User: My target is a bacterial ABM domain-containing protein, and my binder is a nanobody.

Target sequence: MNEAIEVVIFKAKAGVSDEQLRTAALAVTPILGKMPGFISREFGISENGRYIDVVHWKDLPSAKAAAEKVMDIPKCGEFFGLIDQNQMQFMHFTKVA

Starting nanobody: QVQLQESGGGLVQPGGSLRLSCAASGSTGFIFGAGWYRQAPGKQREPVAISRFFKPPEYAEPVKGRFTISRDNAQNKVYLQMNSLKPEDTAVYYCWLKSGSGKEESWGQGTQVTVSS

Predicted structure:
């Protein structure tokens, strides 16, 4: 199966600082690193304060299984709690090149 | 604490439609999942329509093409549009929400749907 690319683009909730968001996001990486099929994660911010979270997985089933597990992990919930869910896009792609 | 209140149930003839509504109150935080379960007399509670944050909605096989789950994030409401209702759809329908730290599941008290001539 081809590698999967997980992309989340979002804005933080009002009142959440970049440092607070960054700290919470970085706390999630070791947790994802223990999940089957994890390859790498990149986390970025645009000039207008939109964030991008890109995670590479071995395959799409691995990416989706991990997304299912994060629902039950308190540290992941803390990170998601800082996201303005009305301004969030969550997508999975199959790597083709 | 999240509290869920269902409405929109009732008695309807076969082939009819109902729209169930679930209002969530309290501090929800991030909504990981929202959905509807049902329990028919003498059966276990079963999922009907489940919306999770990372994928399209999923439906139980008997309701595919007839039921549609949707959400109004601004009003913290979850809906189940039920079309082409059959007697087999008779059940108590429960709203379900998974939110907060990911360990908080909330259930409504249920609303009766009866499909009968």
């Amino acid at each position: 199966m081809n590698e999967a690319i997980e992309v989340v683009i979002f804005k933080a909730k009002a009142g959440v600082s970049d440092e607070q968001l960054r700290t919470a996001a970085l706390a999630v990486t070791p947790i994802l690193g223990k999940m089957p099929g994890f390859i790498s994660r990149e986390f970025g911010i645009s000039e207008n304060g939109r964030y991008i979270d890109v995670v590479h997985w071995k395959d799409l089933p691995s990416a989706k299984a991990a997304a299912e597990k994060v629902m039950d992990i308190p540290k992941c919930g803390e990170f998601f709690g800082l996201i303005d869910q009305n301004q969030m896009q969550f997508m999975h792609f199959t790597k083709v090149a | 604490q999240v509290q869920l209140q269902e409405s929109g149930g009732g008695l309807v003839q076969p082939g009819g439609s109902l729209r169930l509504s679930c209002a969530a109150s309290g501090s929800t935080g991030f909504i990981f999942g929202a959905g509807w379960y049902r329990q028919a007399p003498g059966k276990q509670r079963e999922p009907v329509a489940i919306s999770r944050f990372f994928k399209p909605p999923e439906y139980a096989e008997p309701v595919k093409g007839r039921f549609t789950i949707s959400r109004d994030n601004a009003q913290n409401k979850v809906y189940l549009q039920m079309n082409s209702l059959k007697p087999e759809d008779t059940a108590v329908y429960y709203c379900w929400l998974k939110s907060g730290s990911g360990k908080e599941e909330s259930w409504g008290q249920g609303t009766q749907v009866t499909v009968s001539s």

Where does the nanobody sit?

Model: It covers a helical stretch of the target that includes A67, M71 and F80, along with strand residues M88 and F90. Beside these nonpolar side chains lie the target's acidic E68 and D72 and its loop residue Q85.

In the nanobody's CDR1, F30 rests against target F80, Q85 and M88, the I31 backbone hydrogen-bonds to Q85, and F32 meets M71 and F80. In CDR2, R52 forms a salt bridge with target E68, F53 touches M71, F80 and F90, and F54 touches A67, E68 and F90. In CDR3, K98 lies against target M71 and pairs with D72.

Numbering runs sequentially along each chain, without an antibody scheme. Every structure and effect on binding here is a computational prediction, not a measurement.

User: Does the F32H+F53K+S101Y variant represent an improvement in predicted binding?

Model: No, a large regression is predicted, and the nanobody has no reliable placement. Two phenylalanines that covered target M71 and F80 become polar or charged, while S101 in CDR3, which only grazed the target, becomes bulky. Losing nonpolar contact is a plausible cause, but the three mutations cannot be separated.

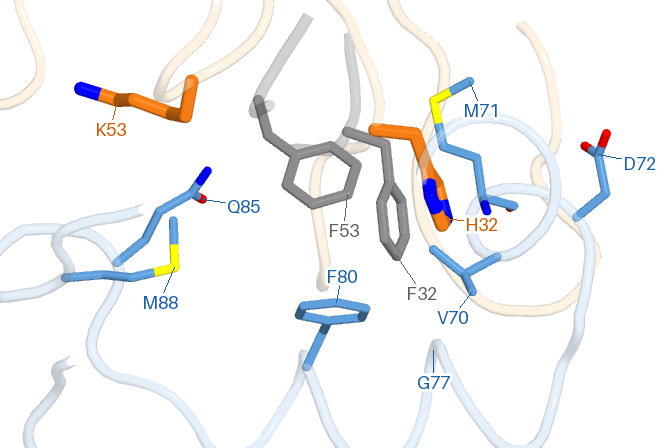
Binder F53K and F32H are overlaid on the earlier pose near target M71 and F80, with old side chains gray, new ones orange and target residues blue. Each close-up shows one of several predicted models, with close polar atoms joined by dashes; a bond that most other predictions lack is treated as absent in the text.

User: What happens to binding if we go with F32P+K55R+S101R?

Model: It is predicted to get weaker. P32 keeps target M71 but loses F80, R55 makes no lasting contact, and R101 only brushes target D72. The nanobody shifts, breaking the I31 hydrogen bond, and F53 takes over from F30 against target Q85 and M88. Proline may reshape CDR1, although it is not tested alone.

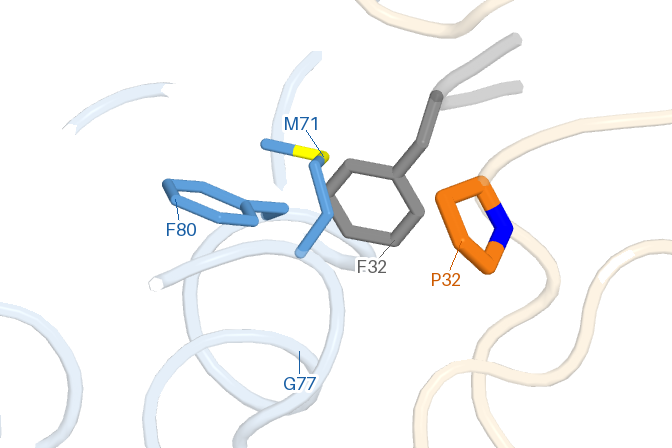
Binder F32P is shown beside target M71, G77 and F80.

User: Is predicted binding lower or higher after G102F?

Model: Much lower, as modelled. G102 in CDR3 sits just within reach of target M71 and D72, and with phenylalanine there, no convincing binding arrangement emerges. The ring may not fit, or the loop may need the flexibility of glycine.

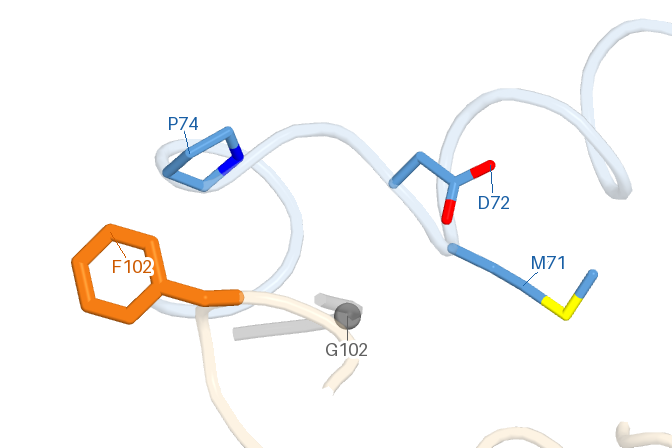
Binder G102F is overlaid on the earlier pose near target M71, D72 and P74.

User: Could F30Q weaken the interaction with the target?

Model: Yes, it is expected to weaken it greatly. F30 lies against target F80, Q85 and M88, and with glutamine the nanobody's position becomes uncertain. A flexible, polar amide is probably a poor substitute for a flat ring against phenylalanine and methionine.

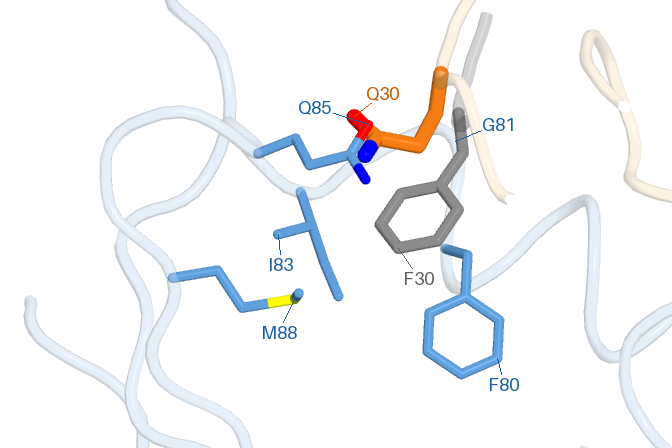
Binder F30Q is overlaid on the earlier pose near target F80, Q85 and M88.

User: Is the F53I variant expected to bind less well than the working design?

Model: Yes, weaker binding is predicted. Isoleucine keeps target M71 and picks up M88, but loses both F80 and F90, suggesting that it is too short to span those rings. Target E68 also loses its contacts with binder R52 and F54 and meets K55 instead. The starting sequence remains the working design.

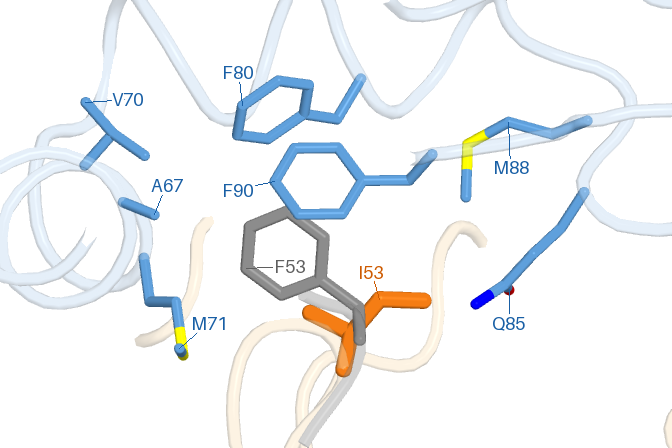
Binder F53I is shown among target M71, F80, M88 and F90.

User: Is F53Y an improvement?

Model: Yes, a predicted improvement. Tyrosine keeps the ring contacts with target M71, F80 and F90, and now also touches A67 and hydrogen-bonds to its backbone. The added hydroxyl appears to anchor the ring to the helix at no cost in packing. F53Y enters the working design.

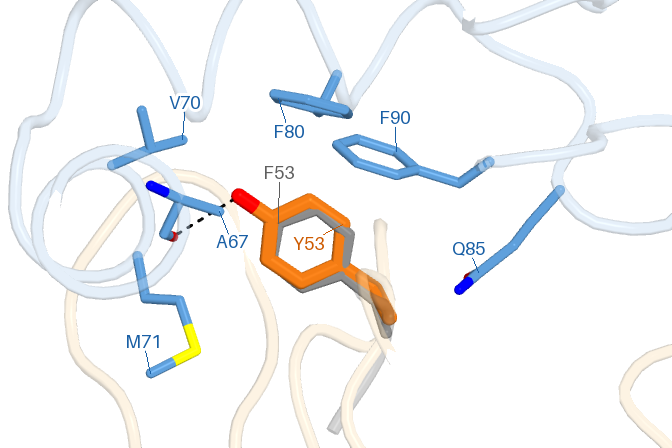
Binder F53Y is shown among target A67, M71, F80 and F90.

User: What happens with I31Y+K98R+S101G?

Model: Predicted binding gets much weaker, and the complex cannot be placed with confidence. Beforehand, the I31 backbone bonds to target Q85, K98 contacts M71 and D72, and S101 skims the surface near G77. Arginine retains the charge of lysine but changes its shape, tyrosine adds bulk, and glycine loosens a loop. Any of these could be responsible.

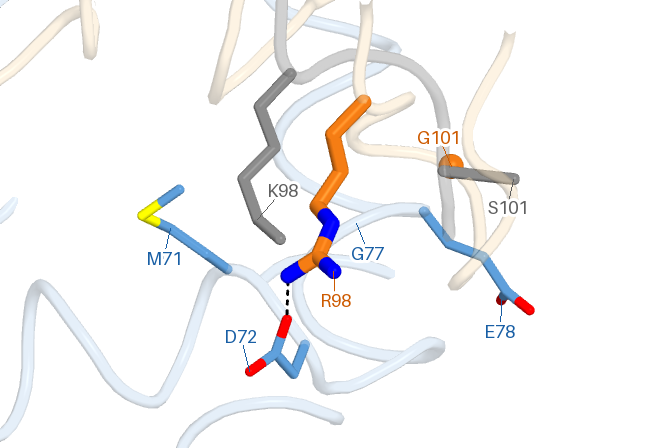
Binder S101G and K98R are shown near target M71, D72 and G77.

User: Does G100S leave predicted binding lower or higher?

Model: Higher, as modelled. G100 in CDR3 has no stable contact, whereas serine settles against target G77. Because G77 has no side chain, a small residue can approach the helix closely there, and serine may also steady the loop. G100S joins F53Y in the working design.

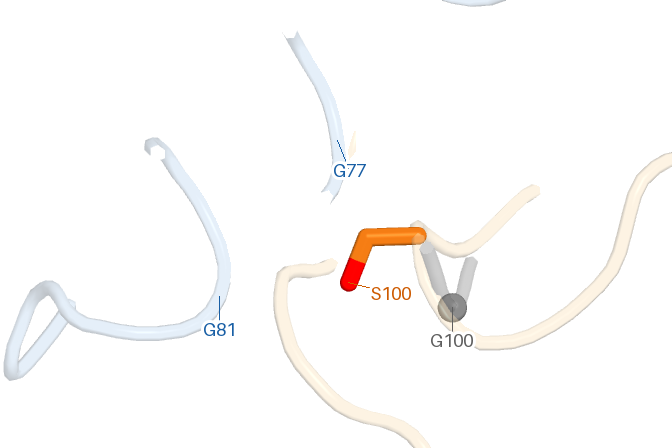
Binder G100S is shown beside target G77 and G81.

User: Could F30D weaken the interaction?

Model: Yes, a severe loss is predicted. As with glutamine, removing the ring that meets target F80, Q85 and M88 leaves no dependable pose. Aspartate is short and charged, so burying it against this largely nonpolar patch is probably costly.

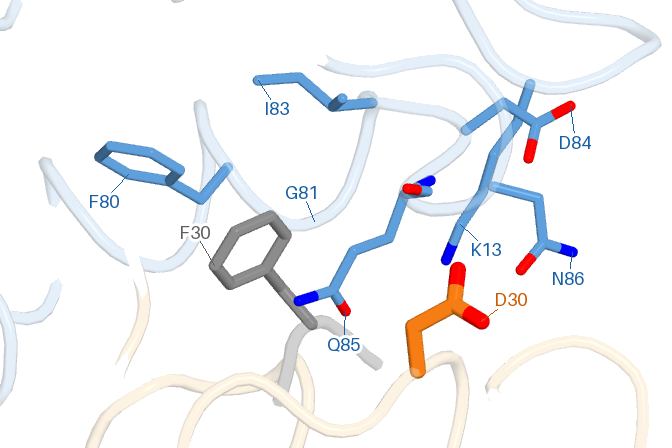
Binder F30D is overlaid on the earlier pose near target F80, I83 and Q85.

User: Is the Y53L variant predicted to bind less well than the working design?

Model: Yes, far weaker binding is expected. Leucine loses the hydrogen bond to target A67 and the packing against F80 and F90, and only grazes M71, Q85 and M88. Binder K55 also replaces R52 as the salt-bridge partner of target E68. Together with isoleucine, this suggests that being hydrophobic is not enough at position 53.

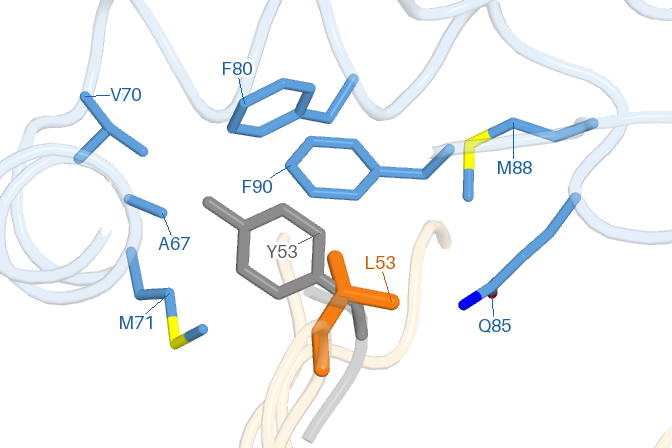
Binder Y53L is shown among target A67, M71, F80 and F90.

User: Does G29K improve predicted binding?

Model: No, it is a large computed regression. G29 in CDR1 lightly touches target K13, and the lysine variant has no well-defined placement. Two positive charges may repel each other, or the loop may need glycine to position the neighbouring F30.

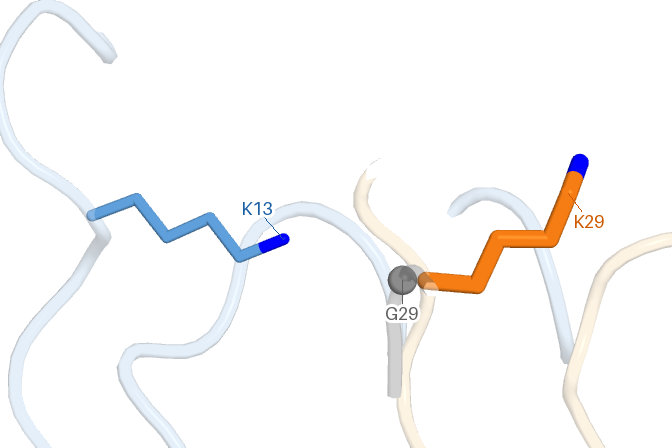
Binder G29K is shown beside target K13.

User: What happens to binding if we go with F54Y+P56S+S99T?

Model: It is predicted to improve. Y54 keeps the contacts that F54 now makes with target K64, A67, E68 and F90, reaches H92, and adds a hydrogen bond to E68. Binder positions 56 and 99 make no lasting contact before or after. The new contacts suit a ring tipped with a hydroxyl, but the other two mutations could affect loop shape, so the credit belongs to the set. All three enter the working design.

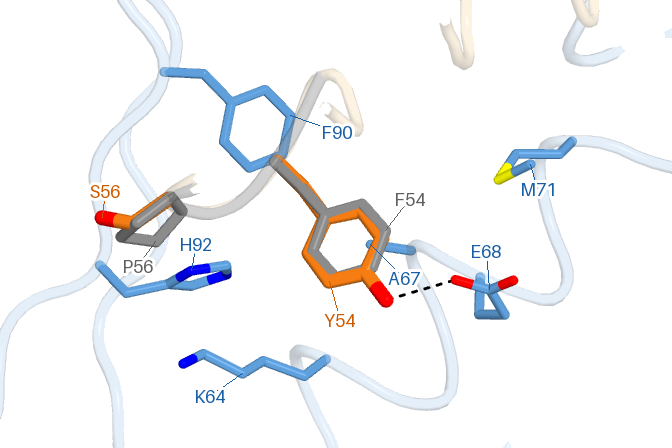
Binder F54Y and P56S are shown with target K64, E68, F90 and H92.

User: Is modelled binding lower or higher after Y53W?

Model: Neither; the prediction is essentially the same. Tryptophan touches target A67, M71, F80 and F90 and keeps the hydrogen bond to the A67 backbone, though binder Y54 loses target H92. Its ring NH can presumably stand in for the tyrosine hydroxyl. The working design keeps Y53.

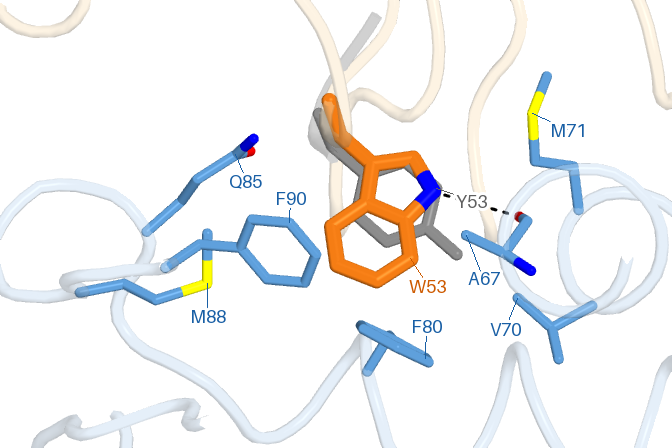
Binder Y53W is shown among target A67, M71, F80 and F90.

User: Could R52Y weaken the interaction?

Model: Unlikely; it is predicted to stay similar. The salt bridge to target E68 disappears, and binder Y54 loses its hydrogen bond to E68 and its contact with H92. The new tyrosine leans on target M71, which may compensate. R52 stays, although its salt bridge looks replaceable.

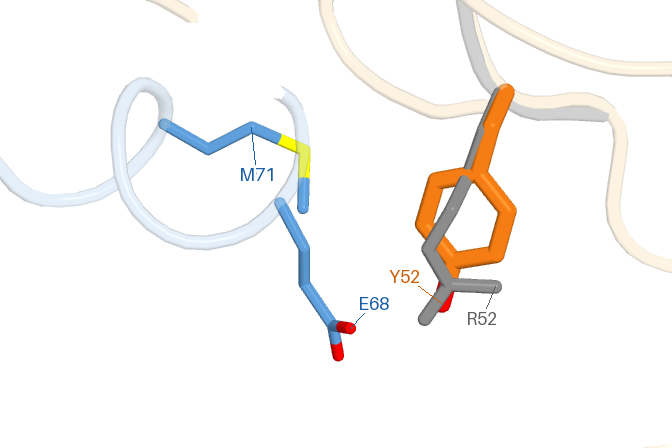
Binder R52Y is shown beside target E68 and M71.

User: Would F32L+Y54F+E104R be expected to bind less well than the working design?

Model: Yes, much weaker binding is predicted. F32 at this stage touches target V70, M71, G77 and F80, while leucine reaches only M71 and F80. F54 gains target M71 but loses K64, E68 and H92, and position 104 in CDR3 still has no steady contact. Binder Y53 also loses its hydrogen bond, and K55 displaces R52 at target E68. The disturbance is widespread and cannot be assigned to one mutation.

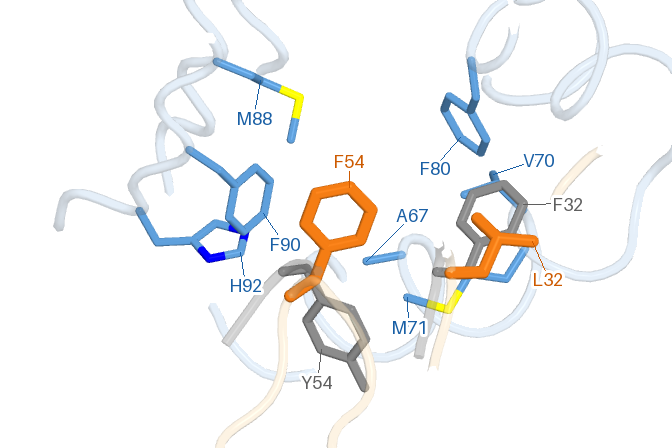
Binder Y54F and F32L are shown with target V70, M71, F80, F90 and H92.

User: Does G29N+Y53W+Y54Q represent an improvement?

Model: No, a large regression is predicted. N29 gains a backbone hydrogen bond with target K13, but Q54 retains only F90. W53 loses target A67 and M71 and lies against F80, M88 and F90, while target E68 again trades binder R52 for K55. Since Y53W alone is tolerated, the loss probably comes from the other mutations or from the combination.

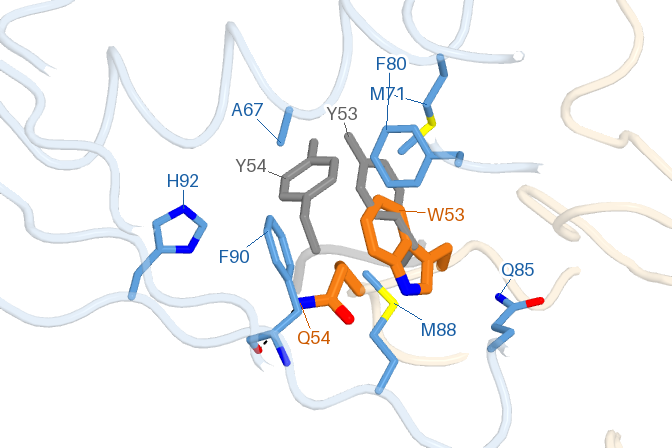
Binder Y53W and Y54Q are shown with target A67, F80, M88 and F90.

User: What happens with F32M?

Model: Modelled binding gets weaker. Methionine holds on to target M71 and F80 but gives up V70 and G77, just as leucine does. This mutation stands alone, so it is better evidence that a broad ring fills this spot more fully than an aliphatic chain.

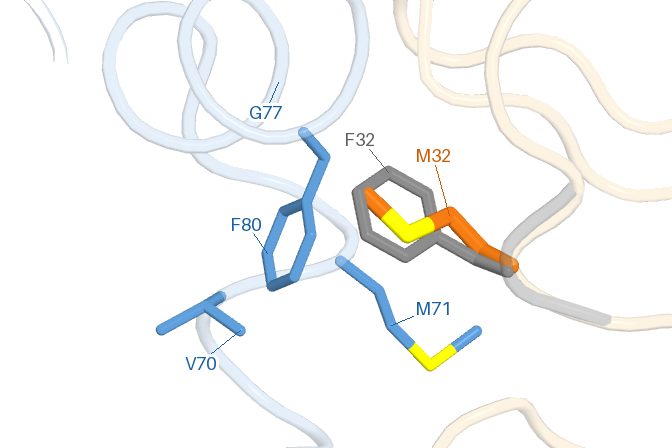
Binder F32M is shown beside target V70, M71, G77 and F80.

User: Is computed binding lower or higher with Y53P?

Model: Far lower, by prediction. Proline makes only glancing contact with target Q85, M88 and F90, the hydrogen bond to A67 is gone, and binder R52 parts from target E68. Proline lacks both the reach and the hydrogen-bond donor of tyrosine, and it may also distort CDR2.

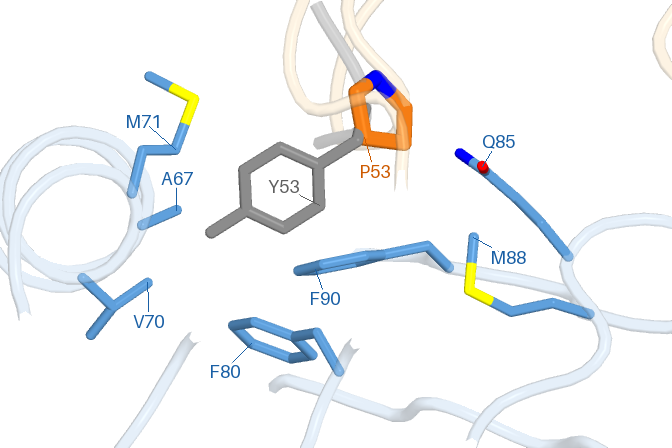
Binder Y53P is shown among target A67, M71, F80 and F90.

User: Could Y54S weaken the interaction with the target?

Model: Yes, it is expected to. Serine keeps only target F90, losing K64, A67, H92 and the hydrogen-bonded E68. It still has a hydroxyl, but apparently a ring is needed to cover this surface and carry that group far enough.

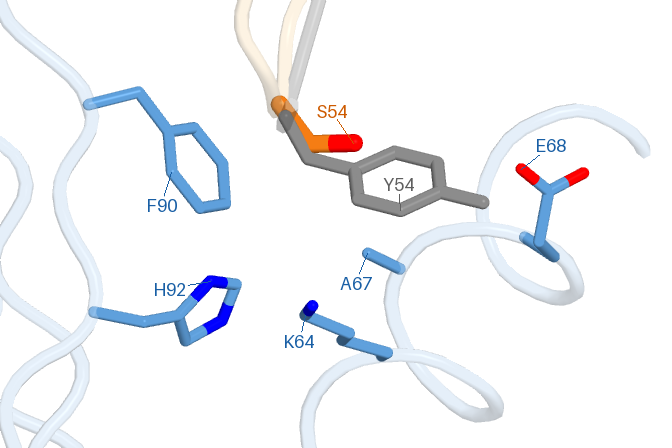
Binder Y54S is shown with target K64, A67, E68, F90 and H92.

User: Which design is best overall?

Model: The one carrying F53Y+F54Y+P56S+S99T+G100S. It is predicted to bind far better than the start, and its interface is modelled with confidence.

Final nanobody: QVQLQESGGGLVQPGGSLRLSCAASGSTGFIFGAGWYRQAPGKQREPVAISRYYKSPEYAEPVKGRFTISRDNAQNKVYLQMNSLKPEDTAVYYCWLKTSSGKEESWGQGTQVTVSS

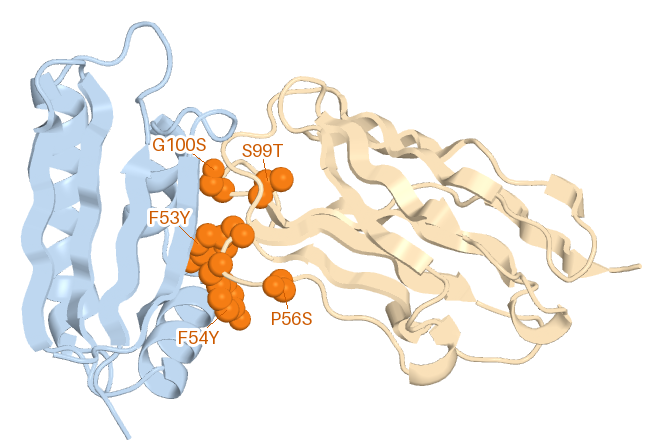
The whole final complex is shown with the target pale blue, the binder pale orange and the side chains that differ from the start as orange spheres.

User: What does this target want from a binder?

Model: The predictions favor aromatic rings at binder positions 30, 32, 53 and 54, covering the target's nonpolar surface around M71, F80, M88 and F90. Phenylalanine does best among the residues tried at 30 and 32. Position 53 favors a ring that can also donate a hydrogen bond to the target's A67 backbone, either tyrosine or tryptophan. Tyrosine suits 54, where it reaches target E68 and H92, although its advantage over phenylalanine is never isolated.

Around that core, the predictions favor serine at binder position 100, against target G77, and keeping glycine at 29 and 102. The best design retains the I31 backbone bond to target Q85 and the K98 salt bridge to target D72, though neither is tested alone, while binder position 52 accepts arginine or tyrosine.

They argue against trading the core rings for polar, charged or aliphatic side chains, and against adding lysine at 29 or a bulky ring at 102. Polar groups appear most useful here when they add a hydrogen bond and leave the ring packing intact.